The target is a BrnT family toxin from Alphaproteobacteria, or possibly one domain of it.

Target sequence: MKIEYDEAKRLKILKERGLDLRESTEVLAGVYAEIEDARKDYGEARYRVWGFLRGRRVMLVWTPRGNAHRIITMRYAHEQEHEAIFRTLD

Starting antibody Fv, numbered sequentially along each chain: VH: EVQLQQSGAELVRAGSSVKMSCKASGYDFTEFLMNWVKQRPGQGLEWIGYINAENGKTKYNEKFKGKTTLTVDKSSSTAYMQLRSLTSEDSAVYFCARPSDDDFSDAFAYWGQGTTLTVSS VL: DIQMTQTTSSLSASLGDRVTISCRASQDIIIFLNWYQQKPDGTVSLLIYYALMLASGVPSRFSGSGSGTDYSLTISNLEQEDIATYFCQQDLKSPLTFGGGTKLEIK

Here is the predicted structure of the unmutated complex.
């Protein structure tokens, strides 16, 4: 899987949240639920993903760049939001 | 500091058109969609649509398609809304609103102060 | 279109009270529910997104709950500045839709 990201933003998120956008490949290779953000039109579709990183609940946002996923951001997800998303996508 | 400054109150006759403005400051105007919301007295809030400030692409609530035209002027960081064929039902306060800085949420974190439109018969 | 319903149009409470405002969606919106506050002077601000997440700068006495179709906004320890009208709004599907509002007054 090819990924991209803004390096300055990766470093900021790593410093502020303890999450590295490079690890998004592990999230996307595991079990996840995805919702397309059809309301935003920044010239490309955006996708919201609820998944796991080393057993911890995470949420990330990505947009297509050719064959690559451009990872915009990632955070730890609240348990209630994560469970609600997973239940409705069964 | 993010600010959305809207144009002043308008009193117009039915059948005419009006164009109101929303001037943005404190952020890169082209990075965010600009949304518009209508509030009639006692009727709550209705989403009108948005415009992409970078490329001018719009999405309208079907209810307002044909009534409303959204445009932007990037050089002045200003969004515009034009309403045509005005009736008394167009009398309302109109807001511009911008999504959150938080990439996770599209909730409207910043609102203009509103523009009051009164349509006289 | 997803209809948002706030059955209570106005509500009176005393300072220090715990107040709960309800919102119902006509179909499952998962957790894509926002709460806004409109002060008497007309200014609007975001309180809650994703049903339960406080927006930046919002006091911790505000909280949100719910999922699916039924949602609530709770204000603990009501203060004078909380005099406002509160709107729920779904942002799962276009068109975005708002509840009719609940006006909160302090006795």
């Amino acid at each position: 899987m090819k990924i991209e990201y803004d390096e300055a933003k990766r470093l900021k998120i790593l410093k502020e949240r303890g999450l590295d956008l490079r690890e998004s490949t592990e999230v996307l290779a595991g079990v996840y639920a995805e919702i397309e953000d059809a309301r935003k039109d920044y010239g490309e579709a955006r996708y919201r993903v609820w998944g796991f990183l080393r057993g911890r609940r995470v949420m990330l946002v990505w947009t297509p760049r050719g064959n690559a996923h451009r990872i915009i951001t990632m955070r730890y997800a609240h348990e209630q939001e994560h469970e609600a998303i997973f239940r409705t996508l069964d | 500091e993010v600010q959305l400054q809207q144009s002043g109150a308008e009193l117009v006759r039915a059948g005419s058109s009006v164009k109101m403005s929303c001037k943005a400051s404190g952020y890169d105007f082209t990075e965010f969609l600009m949304n518009w919301v209508k509030q009639r007295p006692g009727q709550g809030l209705e989403w009108i649509g948005y415009i992409n400030a970078e490329n001018g692409k719009t999405k309208y609530n079907e209810k307002f398609k044909g009534k409303t035209t959204l445009t932007v002027d990037k050089s002045s960081s200003t969004a515009y809304m034009q309403l045509r064929s005005l009736t008394s039902e167009d009398s309302a306060v109109y807001f511009c609103a911008r999504p959150s800085d938080d990439d996770f949420s599209d909730a409207f974190a910043y609102w203009g102060q509103g523009t009051t439109l009164t349509v006289s018969s | 279109d997803i209809q948002m319903t706030q059955t209570t149009s106005s509500l009176s409470a005393s300072l220090g009270d715990r107040v709960t405002i309800s919102c119902r969606a006509s179909q499952d919106i998962i957790i894509f529910l926002n709460w806004y506050q409109q002060k008497p002077d007309g200014t609007v601000s975001l309180l809650i997104y994703y049903a339960l997440m406080l927006a930046s700068g919002v006091p911790s006495r505000f909280s949100g709950s719910g999922s699916g179709t039924d949602y609530s906004l709770t204000i603990s320890n009501l203060e004078q500045e909380d005099i406002a009208t509160y709107f729920c709004q779904q942002d799962l599907k276009s068109p975005l839709t708002f509840g009719g509002g609940t006006k909160l007054e302090i006795k």

All structures and binding effects described here are computed predictions, and none has been measured.

Variant 1 combines heavy-chain edits H:N35D and H:E54K with light-chain edit L:S94L, and is a better predicted binder than the start. In CDR-H1, H:D35 gains a salt bridge to the target's loop residue R39 (target residues carry no prefix), while H:D106 loses its own. H:K54 in CDR-H2 reaches Y42, and L:L94 in CDR-L3 only grazes A38 and R39. The new charge pair is a plausible source of the gain. This becomes the baseline.

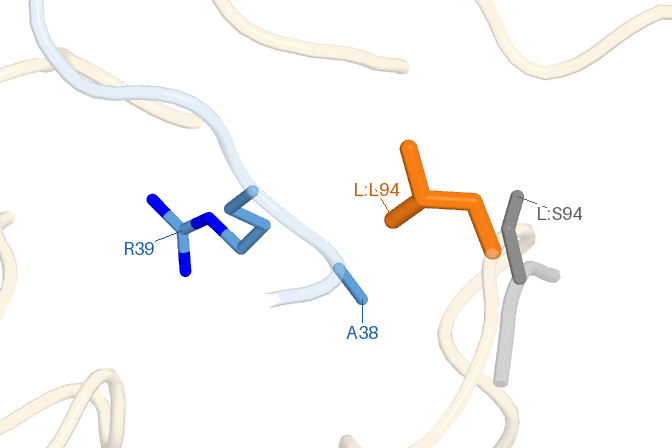
L:S94L beside A38 and R39, with the old side chain gray, the new one orange and target residues blue. Dashes in these pictures mark polar contacts in a single prediction; the discussion ignores those that don't recur across predictions.

Variant 2 carries H:D35A, H:D103F, H:F108Q and L:F32Y, and computed binding drops sharply. The complex cannot be modelled reliably, so the new contacts are unknown. The edits remove the acids paired with R39 and K9, and alter the CDR-L1 ring lying against I35, R48, W50 and I85. The baseline stands.

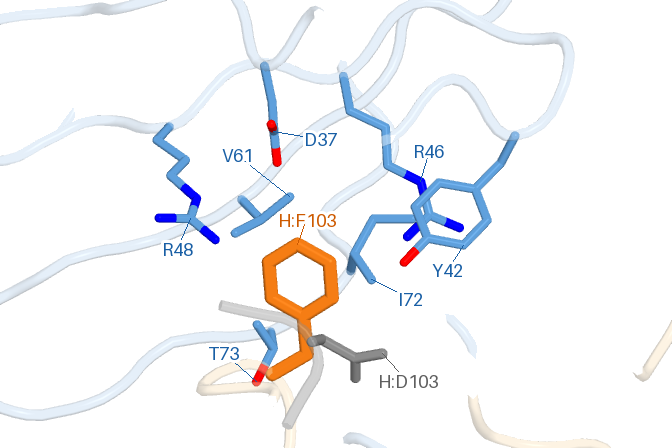
H:D103F with D37, Y42, R46, R48, V61, I72 and T73.

Variant 3, with H:L33D, H:D103G and H:D106N, is predicted to bind more tightly. H:D33 turns a marginal CDR-H1 contact into another salt bridge with R39. In CDR-H3, H:N106 hydrogen-bonds to D37, where the old aspartate probably suffered repulsion. H:G103 gives up the K9 salt bridge, apparently an affordable loss. All three edits enter the baseline.

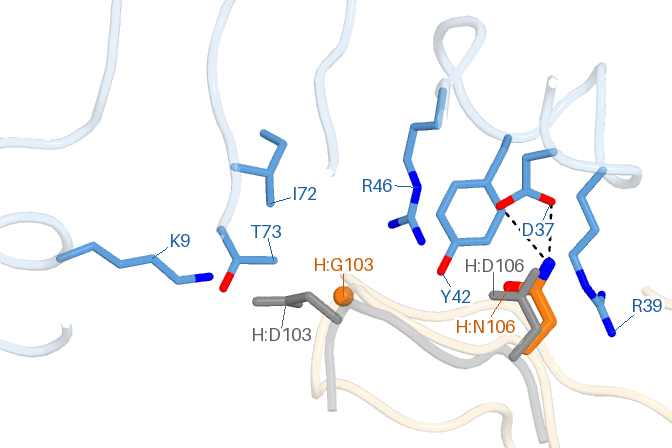
H:D106N and H:D103G with K9, D37, R39, Y42, R46, I72 and T73.

With H:Y50L and H:F104D, variant 4 raises computed binding again. The CDR-H3 phenylalanine lay across R17, M59, V61, T73, M74 and R75; H:D104 trades that for a salt bridge to R75, on a target strand. The flanking arginines may make this patch more welcoming to an acid than to a ring. H:L50 in CDR-H2 keeps R39 and adds Y42, while H:E31 and H:D33 gain hydrogen bonds to R46 and E44. This is the new baseline.

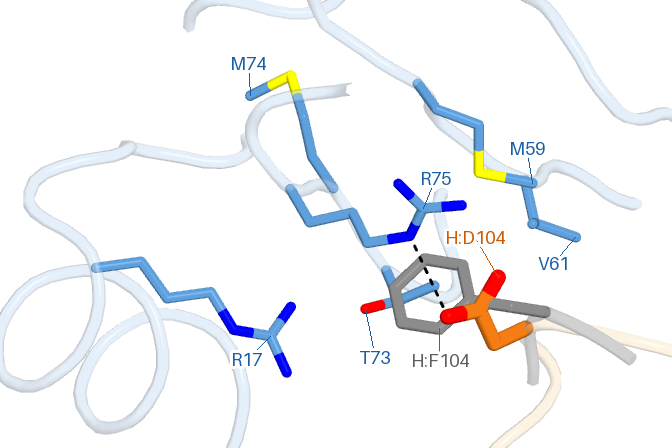
H:F104D with R17, M59, V61, T73, M74 and R75.

Variant 5 introduces H:D33H, H:G103S and H:F108Q and is a poorer predicted binder. H:H33 hydrogen-bonds to R39, but the salt bridge and the contacts with G43 and E44 disappear. Positions H:103 and H:108 remain peripheral, so the lost charge is the likeliest cause. The edits are dropped.

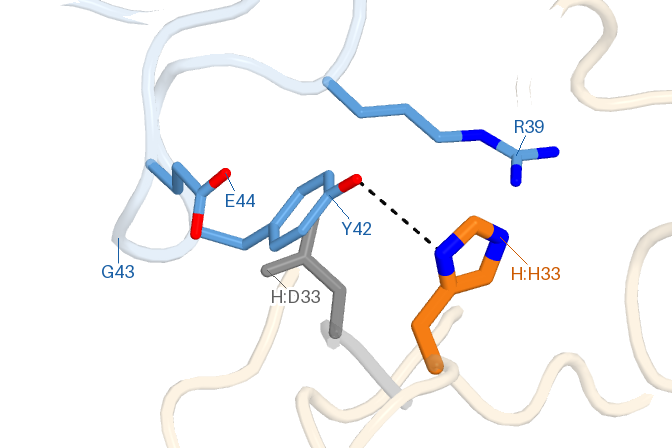
H:D33H with R39, Y42, G43 and E44.

Variant 6 pairs H:K57Q with H:P99M, and computed binding is essentially unchanged. H:Q57 in CDR-H2 loses the lysine's hydrogen bond to the D41 backbone and most of its contact with Y42, suggesting that neither is critical. H:M99 touches R39 as the proline did. The baseline is kept.

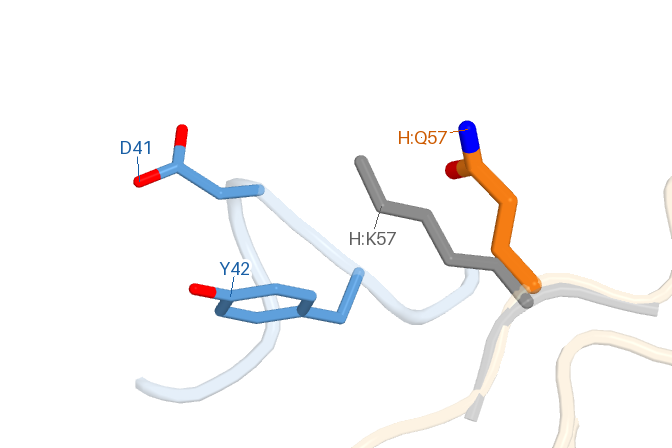
H:K57Q beside D41 and Y42.

Variant 7, carrying H:F32T, H:D33E and L:I31T, is predicted to bind more weakly. H:E33 preserves the R39 salt bridge but bonds to Y42 in place of E44, so side-chain length may matter as well as charge. The threonines also shed contacts, H:32 with R46 and L:31 with the helix residue I85. None of the edits is retained.

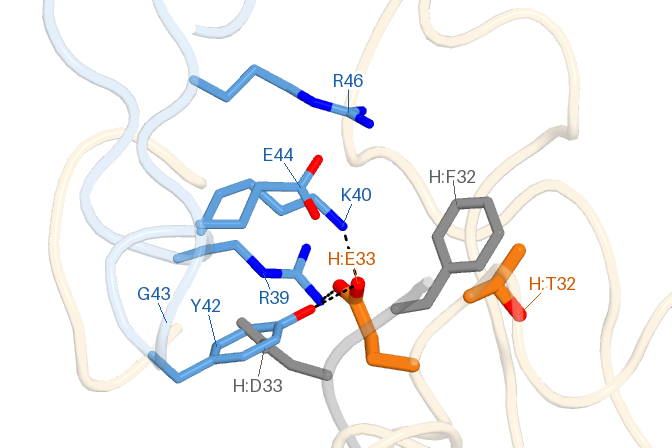
H:D33E and H:F32T with R39, K40, Y42, G43, E44 and R46.

Computed binding goes down in variant 8, which makes H:D33S and H:N106I. Serine offers R39 a hydrogen bond in place of a salt bridge. H:I106 rests against R39, but its hydrocarbon side chain cannot hydrogen-bond to D37. Both edits weaken polar pairing with the same target loop, and both are discarded.

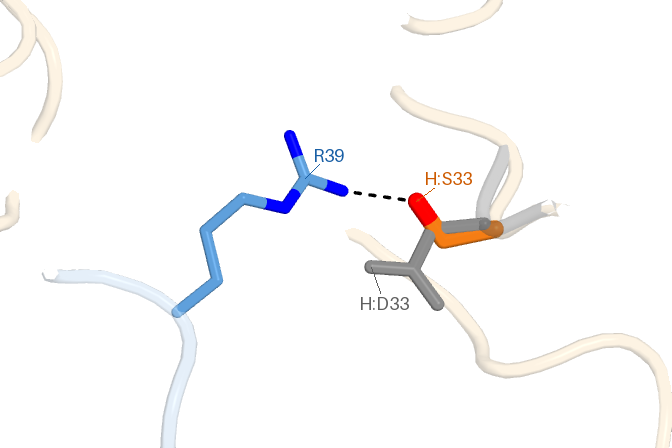
H:D33S beside R39, with the old binder superimposed on the new pose.

Variant 9 combines H:F32L, H:K54A, H:G103A and L:L94Y, giving a poorer predicted binder. H:L32 no longer reaches R46, and H:A54 loses the salt bridge that the lysine makes with E44 in this baseline. L:Y94 keeps A38 and exchanges Y42 for R39, while H:A103 adds little. The CDR-H1 and CDR-H2 losses could account for the decline, and the baseline holds.

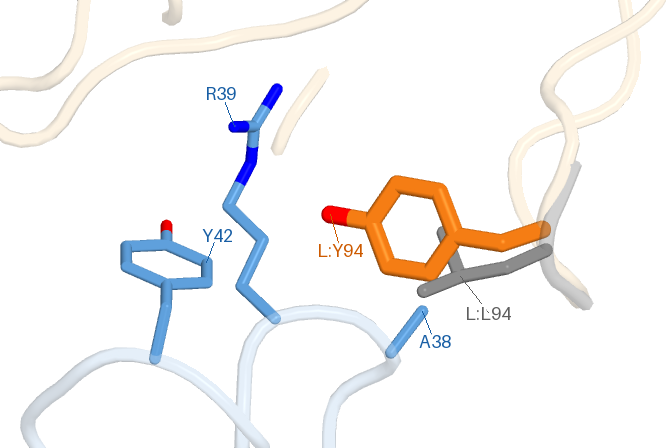
L:L94Y with A38, R39 and Y42.

Variant 10 makes H:D35R, H:K54S and L:M53P, and is predicted to bind much more weakly. H:R35 puts a positive charge beside R39 where a salt bridge stood, probably the main penalty. H:S54 loses E44, and L:P53 in CDR-L2 keeps H78 but leaves R75. The variant is set aside.

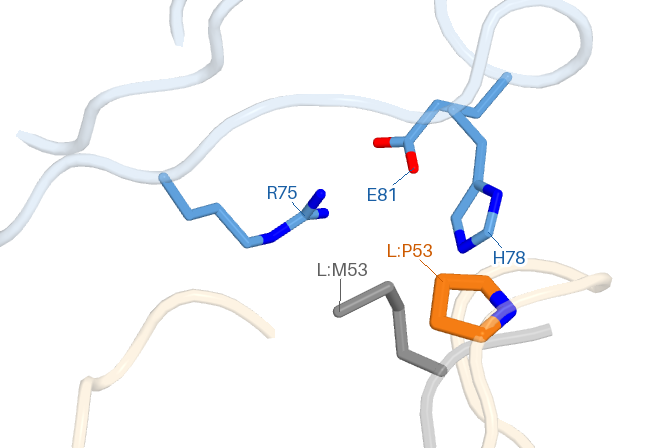
L:M53P with R75, H78 and E81.

H:D102Q, H:D104W and L:M53E make variant 11 a far poorer predicted binder. In CDR-H3, H:Q102 loses the aspartate's salt bridge to the helix residue K9. H:W104 covers R17, M59, T73 and R75 but cannot pair with their positive charges. L:E53 hydrogen-bonds to H78, yet brings an acid near E81. All three changes look electrostatically unfavorable, and the baseline stays.

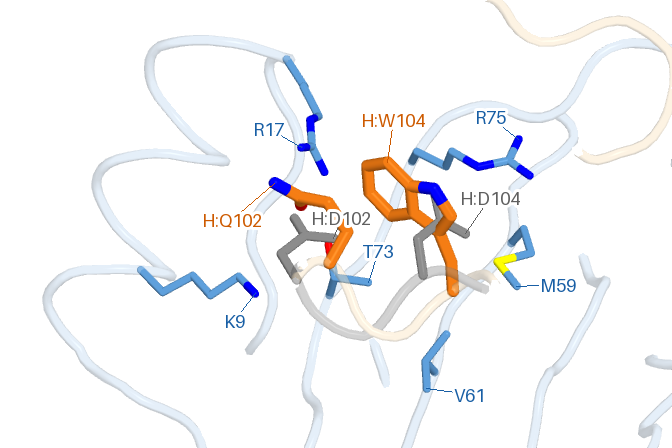
H:D104W and H:D102Q with K9, R17, M59, V61, T73 and R75.

Variant 12 brings H:E31K, H:L50Y, L:M53R and L:L92K, and computed binding goes up. L:R53 forms a salt bridge with E81 and still lies against R75, despite their matching charges. H:K31 gives up bonds to R46 and R65, and L:K92 hardly meets the target. H:Y50 restores the starting residue, so leucine there appears dispensable. The E81 pairing is the most evident gain, although it is not tested alone. All four edits join the baseline.

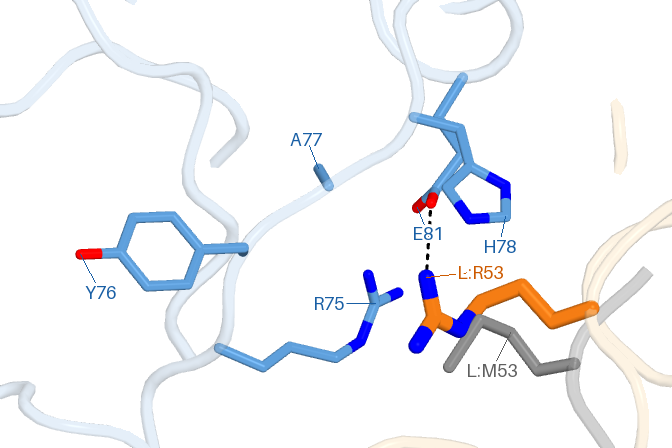
L:M53R with R75, Y76, A77, H78 and E81.

Variant 13, with H:P99Q, H:D102L, L:F32L and L:K93W, is predicted to bind far more weakly. In this baseline H:D102 pairs with both K9 and R17; leucine forfeits those bridges and touches K12 instead. H:D104 also switches from R75 to R17, and L:L32 loses W50. H:Q99 leans on R39 and L:W93 stays marginal, apparently without compensating. Nothing is carried forward.

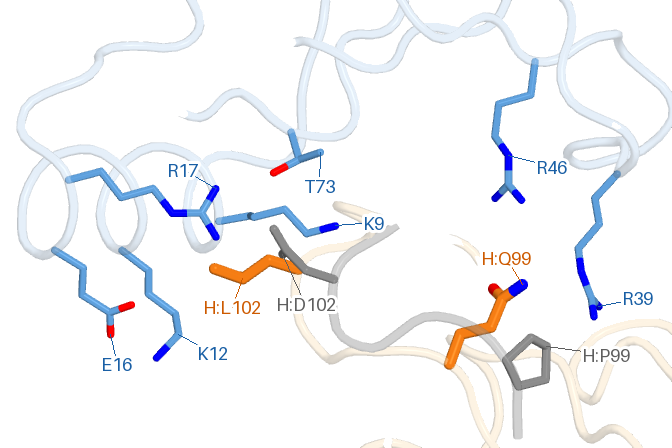
H:D102L and H:P99Q with K9, K12, E16, R17, R39, R46 and T73.

Computed binding falls steeply for variant 14, which contains H:D104V, L:I31L, L:L52E and L:L94S. H:V104 keeps a backbone hydrogen bond to R48 but loses the R75 salt bridge. L:E52 in CDR-L2 bonds to H78 while crowding the negative charge of E81. L:L31 shifts from E81 and I85 to Q80 and A84, and L:94 remains peripheral. The charge changes are the likelier culprits. The baseline is unchanged.

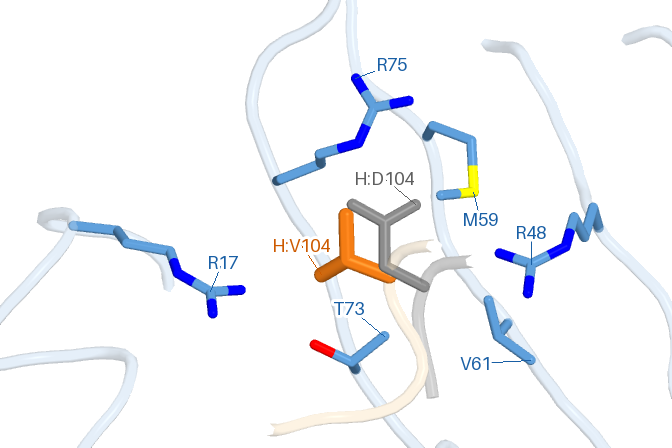
H:D104V with R17, R48, M59, V61, T73 and R75.

Variant 15 carries H:D102E, H:F108L, L:I31T and L:L52Y, and is a much poorer predicted binder. The longer H:E102 holds K9 but misses R17 and T73, which suggests that aspartate's shorter reach suits this site. L:T31 only skims the helix, and L:Y52 loses H78. H:108 stays at the fringe of R39. These edits are not kept.

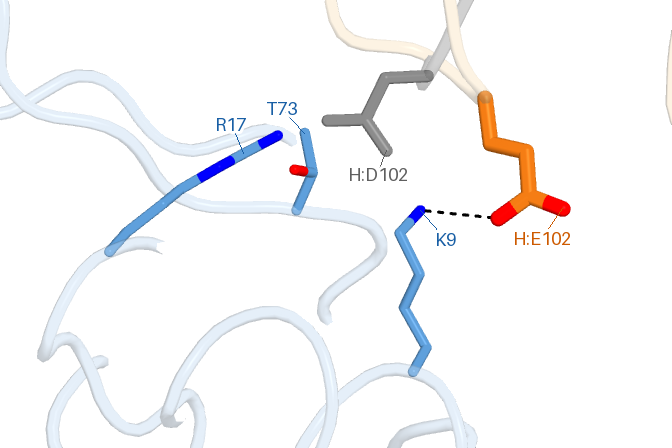
H:D102E with K9, R17 and T73.

In variant 16, H:D102N, H:D104L and L:I30F lower computed binding substantially. H:N102 hydrogen-bonds to R46 instead of engaging K9, R17 and T73, and H:L104 touches R75 without a salt bridge. Neutralizing both acids probably leaves this basic patch poorly matched. In CDR-L1, L:F30 keeps T88 but trades A84 and I85 for I35. The baseline remains.

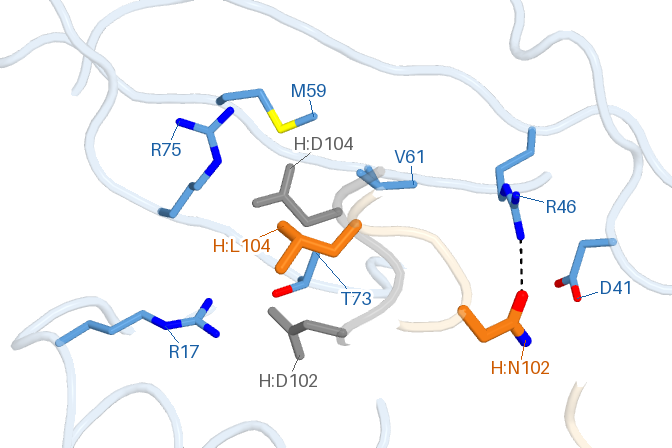
H:D104L and H:D102N with R17, D41, R46, M59, V61, T73 and R75.

Variant 17 pairs H:K57Y with L:L52N and is predicted to bind much more weakly. H:Y57 gains contact with K40 where the lysine had no lasting partner. L:N52 only brushes H78 and Q80, whereas leucine sat against both and against E81. Losing that nonpolar fit may matter, but the contacts do not fully explain so large a drop. Neither edit is adopted.

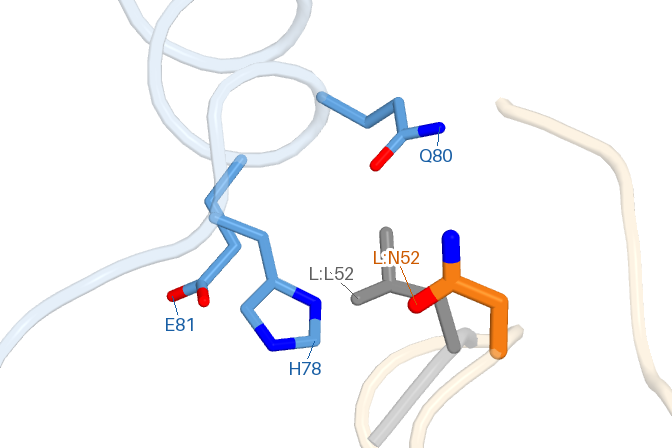
L:L52N with H78, Q80 and E81.

The best design overall is variant 12, a far better predicted binder than the start, with a confidently modelled interface. Its net edits are H:E31K, H:L33D, H:N35D, H:E54K, H:D103G, H:F104D, H:D106N, L:M53R, L:L92K and L:S94L.

Final sequence: VH: EVQLQQSGAELVRAGSSVKMSCKASGYDFTKFDMDWVKQRPGQGLEWIGYINAKNGKTKYNEKFKGKTTLTVDKSSSTAYMQLRSLTSEDSAVYFCARPSDDGDSNAFAYWGQGTTLTVSS VL: DIQMTQTTSSLSASLGDRVTISCRASQDIIIFLNWYQQKPDGTVSLLIYYALRLASGVPSRFSGSGSGTDYSLTISNLEQEDIATYFCQQDKKLPLTFGGGTKLEIK

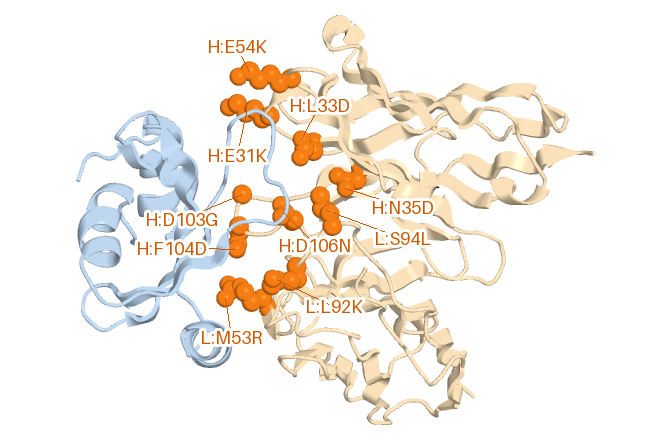
The whole final complex, with the target pale blue, the binder pale orange and side chains that differ from the start as orange spheres.

The predictions favor a binder that meets this target's basic residues with short acidic side chains. H:D33 and H:D35 pair with R39, H:D102 with K9 and R17, and H:D104 with R75. The target's acids call for different partners: a neutral hydrogen-bond donor, H:N106, at D37, and a positive charge, L:R53, at E81. Glycine is the favored residue at H:103.

The light chain supplies most of the nonpolar contact. The models favor isoleucines at L:30 and L:31 against the helix from E81 to T88, aromatic L:F32 and L:Y50 over W50 and its strand neighbors, and leucine at L:52 against H78, Q80 and E81.

The predictions disfavor a positive charge at H:35, acids near D37 or E81, hydrophobic side chains at H:104, and replacing aspartate at H:33 or H:102, even with glutamate. Because every variant changes several residues at once, these preferences are inferred from recurring patterns, and no single edit's contribution is established.